Changing a minibinder against a putative bacterial two-component response regulator

Target sequence (possibly one domain of the protein): MPAKVLIVDDEANIVISLEFLMQQAGYEVAIARNGEEALEQIENFRPDLILLDVMLPGVNGFDILQRVRQHASLHELPVIMLTAKGREVEVTKGLALGANAYITKPFSTRNLLEEVRRQLDACRQMDADKKHETLTD

Starting binder sequence: SRKERRKKFLRFFRKYIGGYGEEFERFLERMAEEVAELKREFEGRDDFEEYFREFKKIFERLFREEGLEKKIPEELAKQILWVMYVYFQLQ

Predicted structure:
Amino acid sequence: MPAKVLIVDDEANIVISLEFLMQQAGYEVAIARNGEEALEQIENFRPDLILLDVMLPGVNGFDILQRVRQHASLHELPVIMLTAKGREVEVTKGLALGANAYITKPFSTRNLLEEVRRQLDACRQMDADKKHETLTD
Amino acid sequence: SRKERRKKFLRFFRKYIGGYGEEFERFLERMAEEVAELKREFEGRDDFEEYFREFKKIFERLFREEGLEKKIPEELAKQILWVMYVYFQLQ
């Protein structure tokens, strides 16, 4: 089954290019254009990774990140921040809140794909380790 | 493969532009030629902001020269620009 990637960004130009890139990489994709849609899609689409622009209109993307990290079953869901150049304070805050990585816009497709793959692989290894530990109990 | 990526690219764009004609095909061919040269100029460089600016200049010039600027709404043209930026990086 293909990994599921949720794109949370309200910029149409970015969303369409990310959707294209993720689909080319073989991922299943869903889109959320604001924080409310993101929370809904997290429950309905159940992504394996989130590409999150924290500077969303209305709902603060940091609140979404914090909510994911405080969730009993989702707290380890990979979140990669999407950020504009010159947003170092926001990047520092997101990483402190538990974002797994960040990618600057405009992005390198290679770097973005490598980071998505790295985070998905790390998550699956962590799940496998937890399953192994449970069975030995 | 290049052929499968091109097919997915064109299928993706039919969703947004409704179809395309010979002028769009010529536009793609000319973009491929000039972007190949741009990639050689940027080989080994990490300045993606400058690369995007140069890519955008090529896009806008060729888009206008092939008559697409007058046929395709500006907002859609911006989306085409970004998807093509991704597409050509995958090449």

All structures here are computed, and calculation rather than measurement decides whether a change helps, harms or leaves binding as it was.

Q: The starting binder is the first reference, the best design so far. Its F48, in helix 3, rests against target S108, while Q89, in helix 4, touches target T109 and hydrogen-bonds to the backbone of F107 and T109. How does F48->Y + Q89->M fare?

A: This candidate is a poorer predicted binder and is dropped. No reliable pose emerges. Methionine cannot reproduce the hydrogen bonding of glutamine's amide, a plausible cost, though the tyrosine may also contribute.

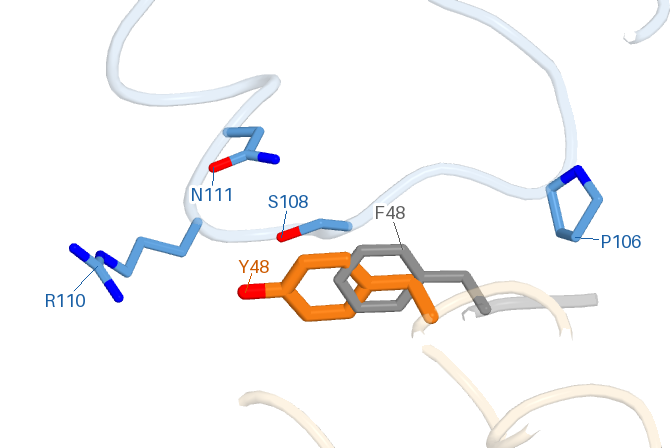
F48->Y near target P106, S108, R110 and N111, with the old side chain gray, the new one orange and target residues blue, as in all close-ups. Dashes in these pictures mark polar contacts in a single prediction; the text counts only contacts that most of the models share.

Q: Binder V86, in helix 4, sits among target S17, F20, L21, F107 and T109, and binder F48 touches S108. What comes of F48->I + V86->L?

A: It scores below the reference, which stays. The complex cannot be modelled with confidence. Leucine may be too long for the largely hydrophobic site around valine, but its effect cannot be separated from isoleucine's.

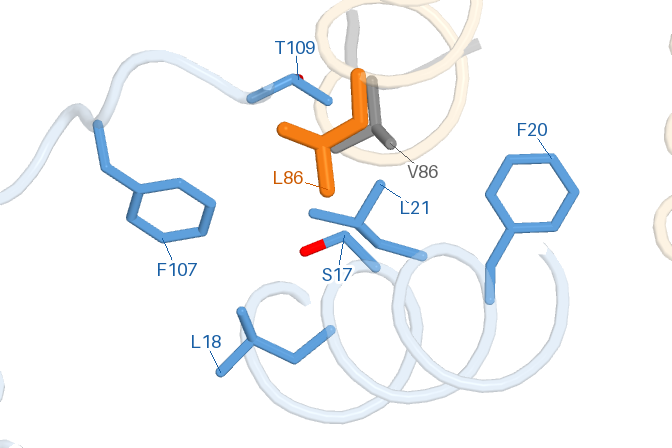
V86->L among target S17, L18, F20, L21, F107 and T109.

Q: Binder L90, near the end of helix 4, contacts target L21 and Q24. With F48 still against target S108, what does F48->M + L90->M do?

A: The calculation strongly favors it, and both changes enter the reference. M48 touches target F107 as well as S108, while M90 keeps L21 and Q24. Flexible, nonpolar methionines may settle onto this surface more easily than a rigid ring or branched chain, although neither can be credited individually.

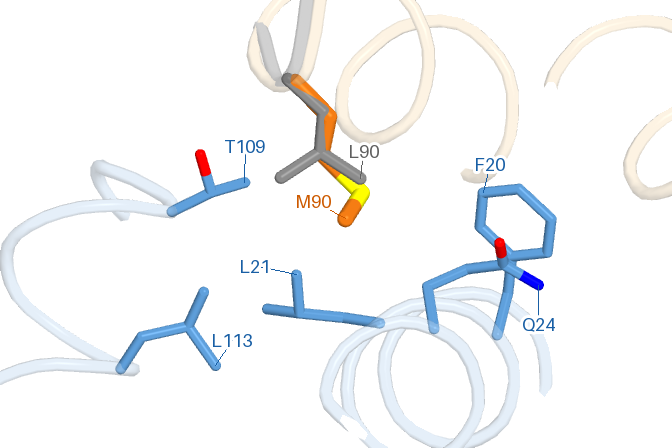
L90->M near target F20, L21, Q24, T109 and L113.

Q: Binder V86 fills the site lined by target S17, F20, L21, F107 and T109, and M90 meets L21 and Q24. How does V86->L + M90->F compare?

A: It underperforms badly in silico and is set aside. Its placement on the target is uncertain. Two larger side chains a helical turn apart could crowd the surface; V86->L has now appeared twice without a dependable pose, though never alone.

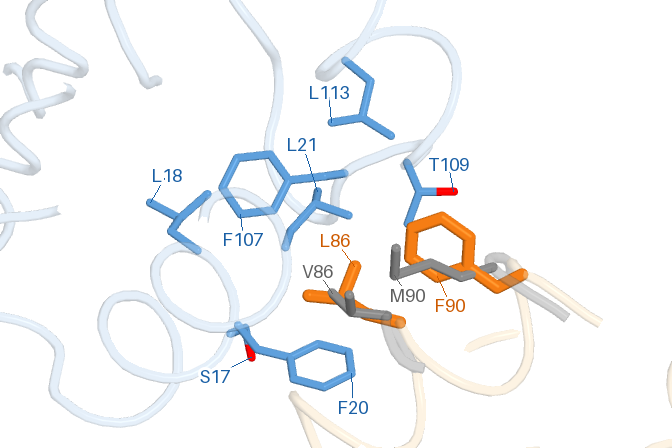
V86->L + M90->F with target S17, L18, F20, L21, F107, T109 and L113.

Q: Binder Y16, in helix 1, lies against target I16, while E75, in helix 4, makes no lasting target contact. What happens with Y16->K + E75->D?

A: The result is a better predicted binder and becomes the reference. K16 still touches target I16 and adds a salt bridge to E19, while D75 just grazes N13. Pairing a positive charge with the acidic E19 is a likely benefit, but the aspartate may share the credit.

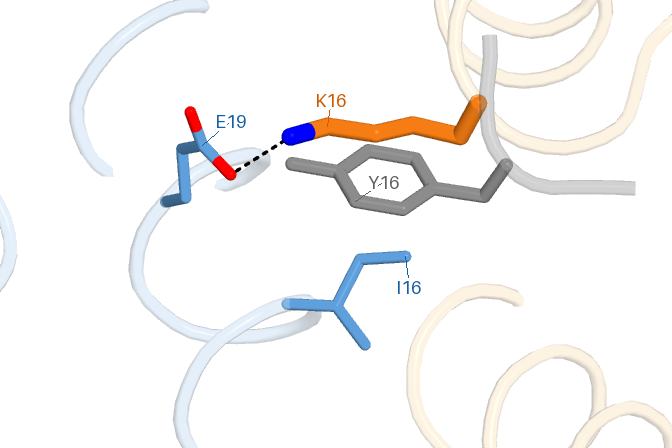
Y16->K beside target I16 and E19.

Q: Binder F9, in helix 1, packs against target F20. How does F9->D fare?

A: The calculation disfavors it, so F9 stays. D9 has no persistent target contact, and binder K8 and F12 lose touch with target Q24 and I16, respectively. A short, charged side chain probably cannot replace the nonpolar ring against F20, loosening this part of the helix from the target.

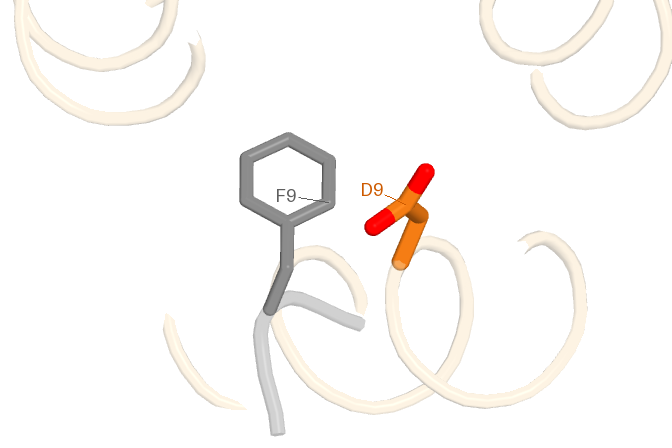
F9->D, with the old binder laid onto the new pose and no target residue near enough to draw.

Q: In helix 4, binder K78 only brushes target N13, whereas V86 contacts S17, F20, L21, F107 and T109. What follows from K78->V + V86->A?

A: This candidate scores far below the reference and is discarded. V78 rests on target N13, but A86 retains only F20 and L21. Binder M90 gains target F20, while binder K16 loses I16 and Q79 loses N13. Alanine probably underfills the valine site, although position 78 could matter too.

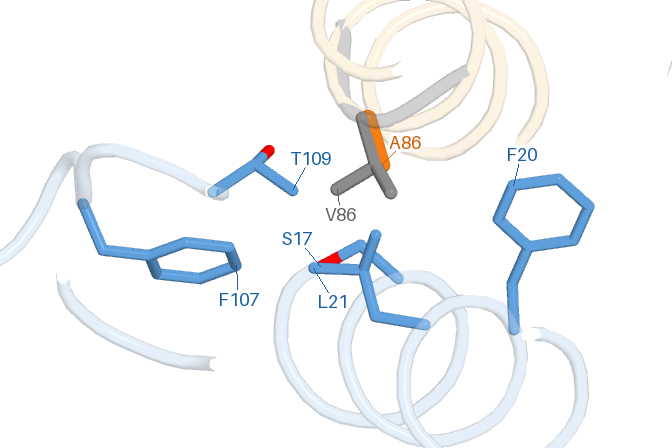
V86->A among target S17, F20, L21, F107 and T109.

Q: The ring of binder F9 meets target F20. What is the effect of F9->Y, which adds a hydroxyl?

A: Tyrosine makes a poorer predicted binder and is not kept. Y9 still touches F20, so the contacts do not explain the decline. Taken with the aspartate result, it suggests that this position suits a wholly nonpolar side chain.

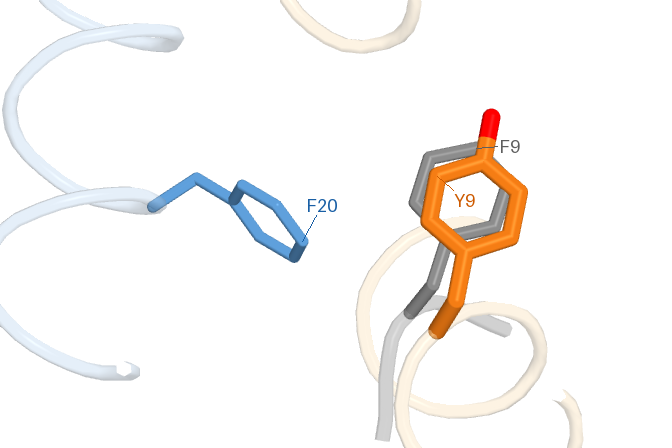
F9->Y beside target F20.

Q: Binder K16 touches target I16 and forms a salt bridge with E19, and binder Y87, in helix 4, leans on target F20. How does K16->S + Y87->D do?

A: It underperforms in silico, leaving the reference unchanged. S16 makes no stable target contact, though D87 still reaches F20. Binder K8, F9 and Q79 lose target Q24, F20 and N13, respectively. Removing the salt bridge and placing a charge against a hydrophobic ring could each be costly.

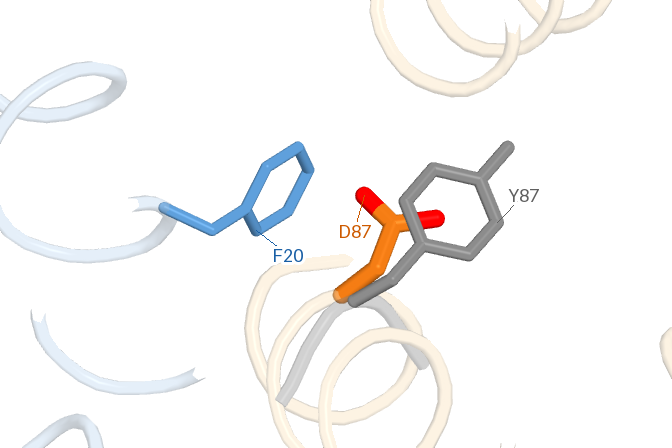
Y87->D beside target F20.

Q: Binder Q89 touches target T109 and hydrogen-bonds to the backbone of F107 and T109. What does Q89->A do?

A: It is strongly disfavored by the calculation, and Q89 remains. A89 touches T109 without those hydrogen bonds. Binder Y85 loses target P106, although binder I17 gains target I16. The amide probably anchors the end of helix 4 to the target backbone, which a methyl group cannot do.

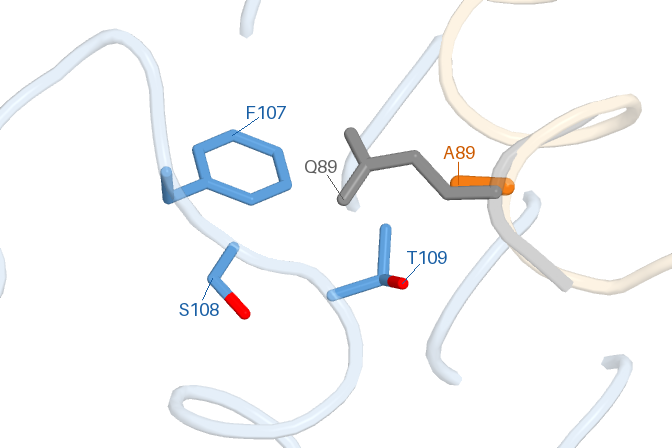
Q89->A near target F107, S108 and T109.

Q: In helix 4, binder V83 contacts target I16 and F20, and Y87 also meets F20. How does V83->Q + Y87->M compare?

A: This is a much poorer predicted binder and goes no further. The modelling yields no trustworthy arrangement. A longer, polar glutamine may fit this hydrophobic patch poorly, and losing the aromatic ring at 87 may add to the cost.

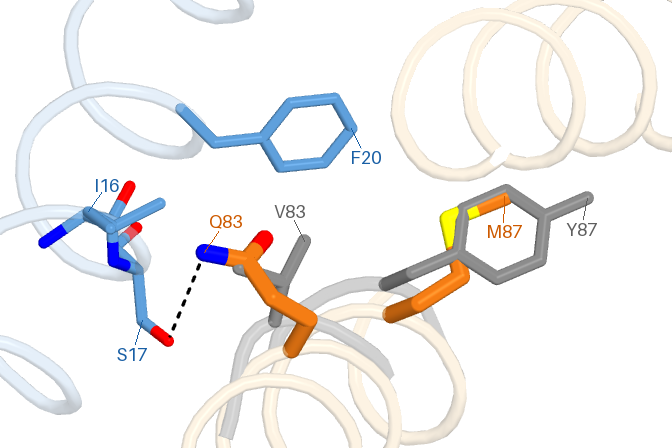
V83->Q + Y87->M near target I16, S17 and F20.

Q: Binder F12, in helix 1, touches target I16, E19 and F20, while W82, in helix 4, covers N13, I14 and P106. What comes of F12->Y + W82->N?

A: The pair scores below the reference and is not adopted. Y12 retains target I16 and F20 but not E19, and N82 retains only N13. Binder K16 also loses target I16, and Q79 loses N13. Giving up tryptophan's broad surface is a likely cost, though the tyrosine's share is unknown.

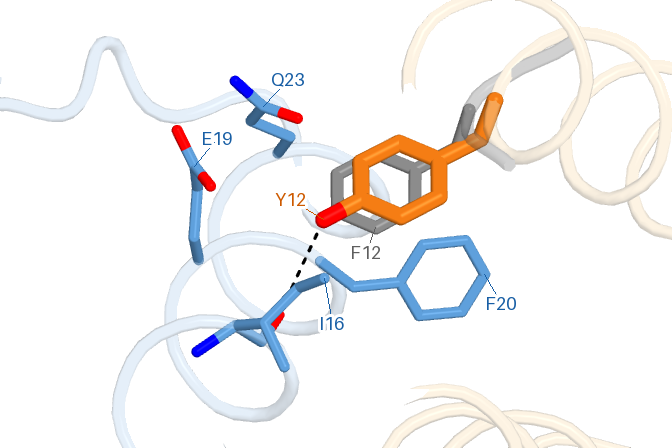
F12->Y near target I16, E19, F20 and Q23.

Q: Binder W82 spans target N13, I14 and P106. How does W82->T fare by itself?

A: The calculation disfavors it, so tryptophan stays. T82 touches N13 and hydrogen-bonds to its backbone, but reaches neither I14 nor P106. The new bond apparently does not repay the lost packing of the large ring.

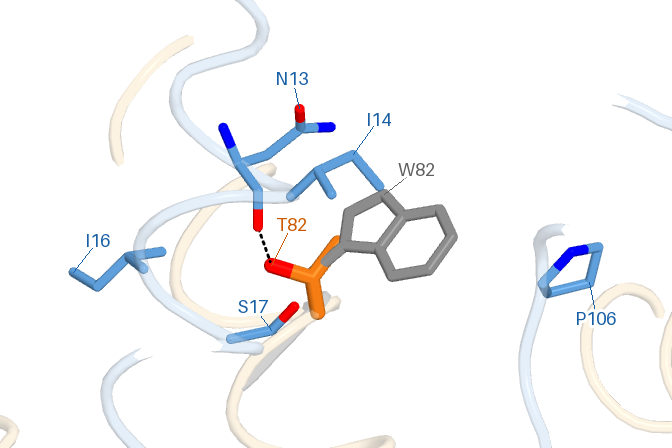
W82->T with target N13, I14, I16, S17 and P106.

Q: Binder M48 touches target F107 and S108. Binder Y85, in helix 4, rests on P106 and hydrogen-bonds to the F107 backbone. What happens with M48->P + Y85->L?

A: It falls far below the reference in silico and is dropped. No convincing pose is found. Proline may distort helix 3, and leucine lacks tyrosine's hydrogen-bonding hydroxyl, so either could weaken the predicted hold on this target loop.

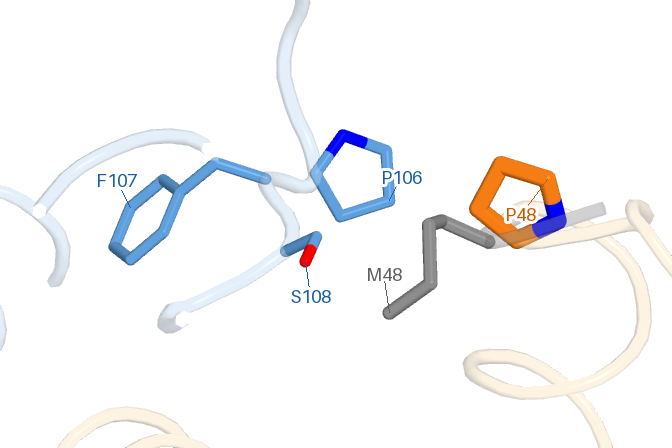
M48->P near target P106, F107 and S108, with the variant laid onto the earlier design's pose.

Q: Binder D75 grazes target N13, and W82 contacts N13, I14 and P106. What is the result of D75->S + W82->L?

A: A much poorer predicted binder results, and neither change is kept. S75 still skims N13, while L82 touches N13 and I14 but misses P106. Every replacement so far at 82 loses P106, suggesting that reach matters as well as hydrophobicity, though the serine may contribute here.

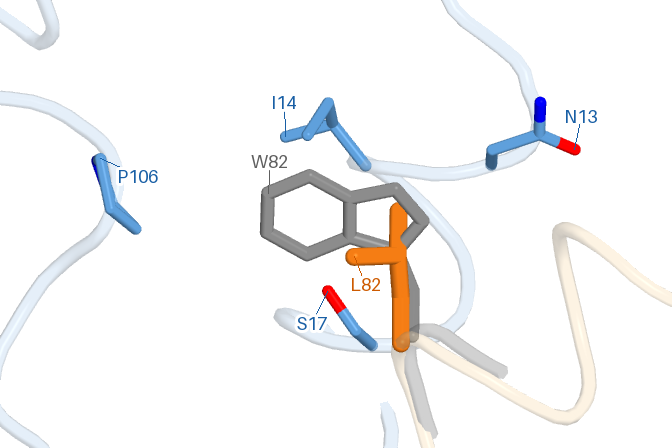
W82->L near target N13, I14, S17 and P106.

Q: Binder Q89 lies against target T109 and bonds to the F107 and T109 backbone. How does Q89->G compare?

A: Glycine underperforms in silico, and the reference stands. G89 makes only glancing contact with target T109 and R110. Binder K16, Q79 and Y85 lose target I16, N13 and P106, respectively. Missing hydrogen bonds again offer a likely reason, but the contacts do not explain why alanine costs more.

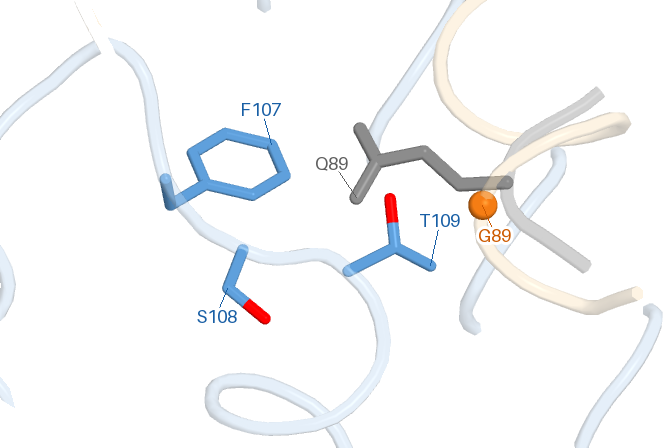
Q89->G near target F107, S108 and T109.

Q: Binder K8, in helix 1, rests against target Q24. What does K8->N do?

A: It outperforms the reference by a wide margin in silico and replaces it. N8 scarcely reaches Q24, but binder K16 now packs against its salt-bridge partner, target E19, and binder I17 meets target I16. The shorter, neutral side chain may let helix 1 seat better, although this explanation is indirect.

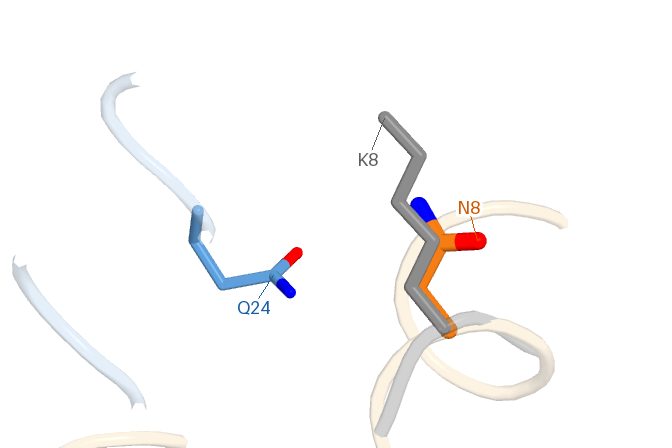
K8->N beside target Q24.

Q: Binder F9 touches target F20, and Q79, in helix 4, now contacts target A12, N13 and I16. How does F9->Y + Q79->M fare?

A: The calculation strongly disfavors this candidate, so it is set aside. Y9 keeps F20, while M79 keeps only I16. Binder K16 stops packing against target E19, and binder I17 loses target I16. Glutamine may suit the polar surroundings of N13 better than methionine, but F9->Y was already unfavorable alone in an earlier reference.

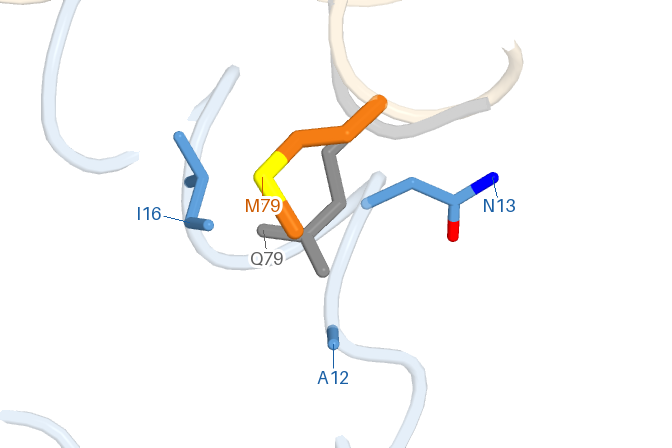
Q79->M near target A12, N13 and I16.

Q: Binder F52, in helix 3, sits on target P106. What follows from F52->L?

A: It scores far below the reference, and F52 stays. L52 still touches P106, and binder N8 gains packing and a hydrogen bond with target Q24. However, binder K16 no longer packs against target E19, binder I17 loses I16, and Q79 loses A12. An aromatic face may suit the proline ring better and help position the other helices.

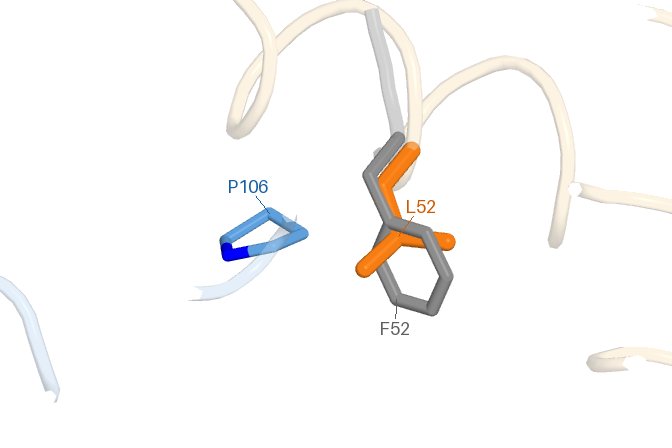
F52->L beside target P106.

The best design overall is a far better predicted binder than the start, with a confidently modelled interface. It carries K8->N + Y16->K + F48->M + E75->D + L90->M.

Final binder sequence: SRKERRKNFLRFFRKKIGGYGEEFERFLERMAEEVAELKREFEGRDDMEEYFREFKKIFERLFREEGLEKKIPEDLAKQILWVMYVYFQMQ

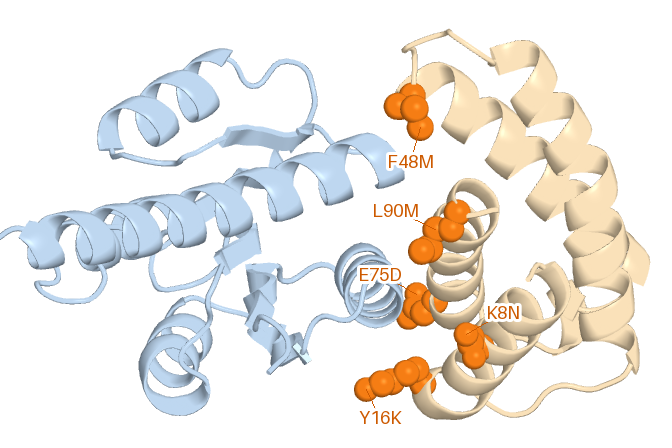
The whole final complex, with the target pale blue, the binder pale orange and side chains that differ from the start as orange spheres.

Against this target, the predictions favor close nonpolar coverage of the helical patch around I16, F20 and L21. Binder F9, F12, I17, V83, V86, Y87 and M90 supply it. Phenylalanine is preferred at 9, and valine appears to be the size that suits 86, although larger and smaller residues there were tried only alongside other changes.

At the target loop from P106 to S108 and the adjoining T109, the predictions favor aromatic packing combined with backbone hydrogen bonds. Binder F52 and W82 meet P106, with the tryptophan also spanning N13 and I14. Binder Y85 and Q89 provide the hydrogen bonds, and a flexible M48 lies against F107 and S108.

Around these patches, the favored design pairs binder K16 with target E19 and binder E49 with target K85, an untested salt bridge. It also keeps polar Q79 near target N13 and a short, neutral asparagine at binder position 8. The calculations argue against polar groups at 9, smaller side chains at 52 or 82, and removal of the amide at 89. Less certainly, they discourage resizing 86, polar or charged replacements at 83 and 87, and proline in helix 3.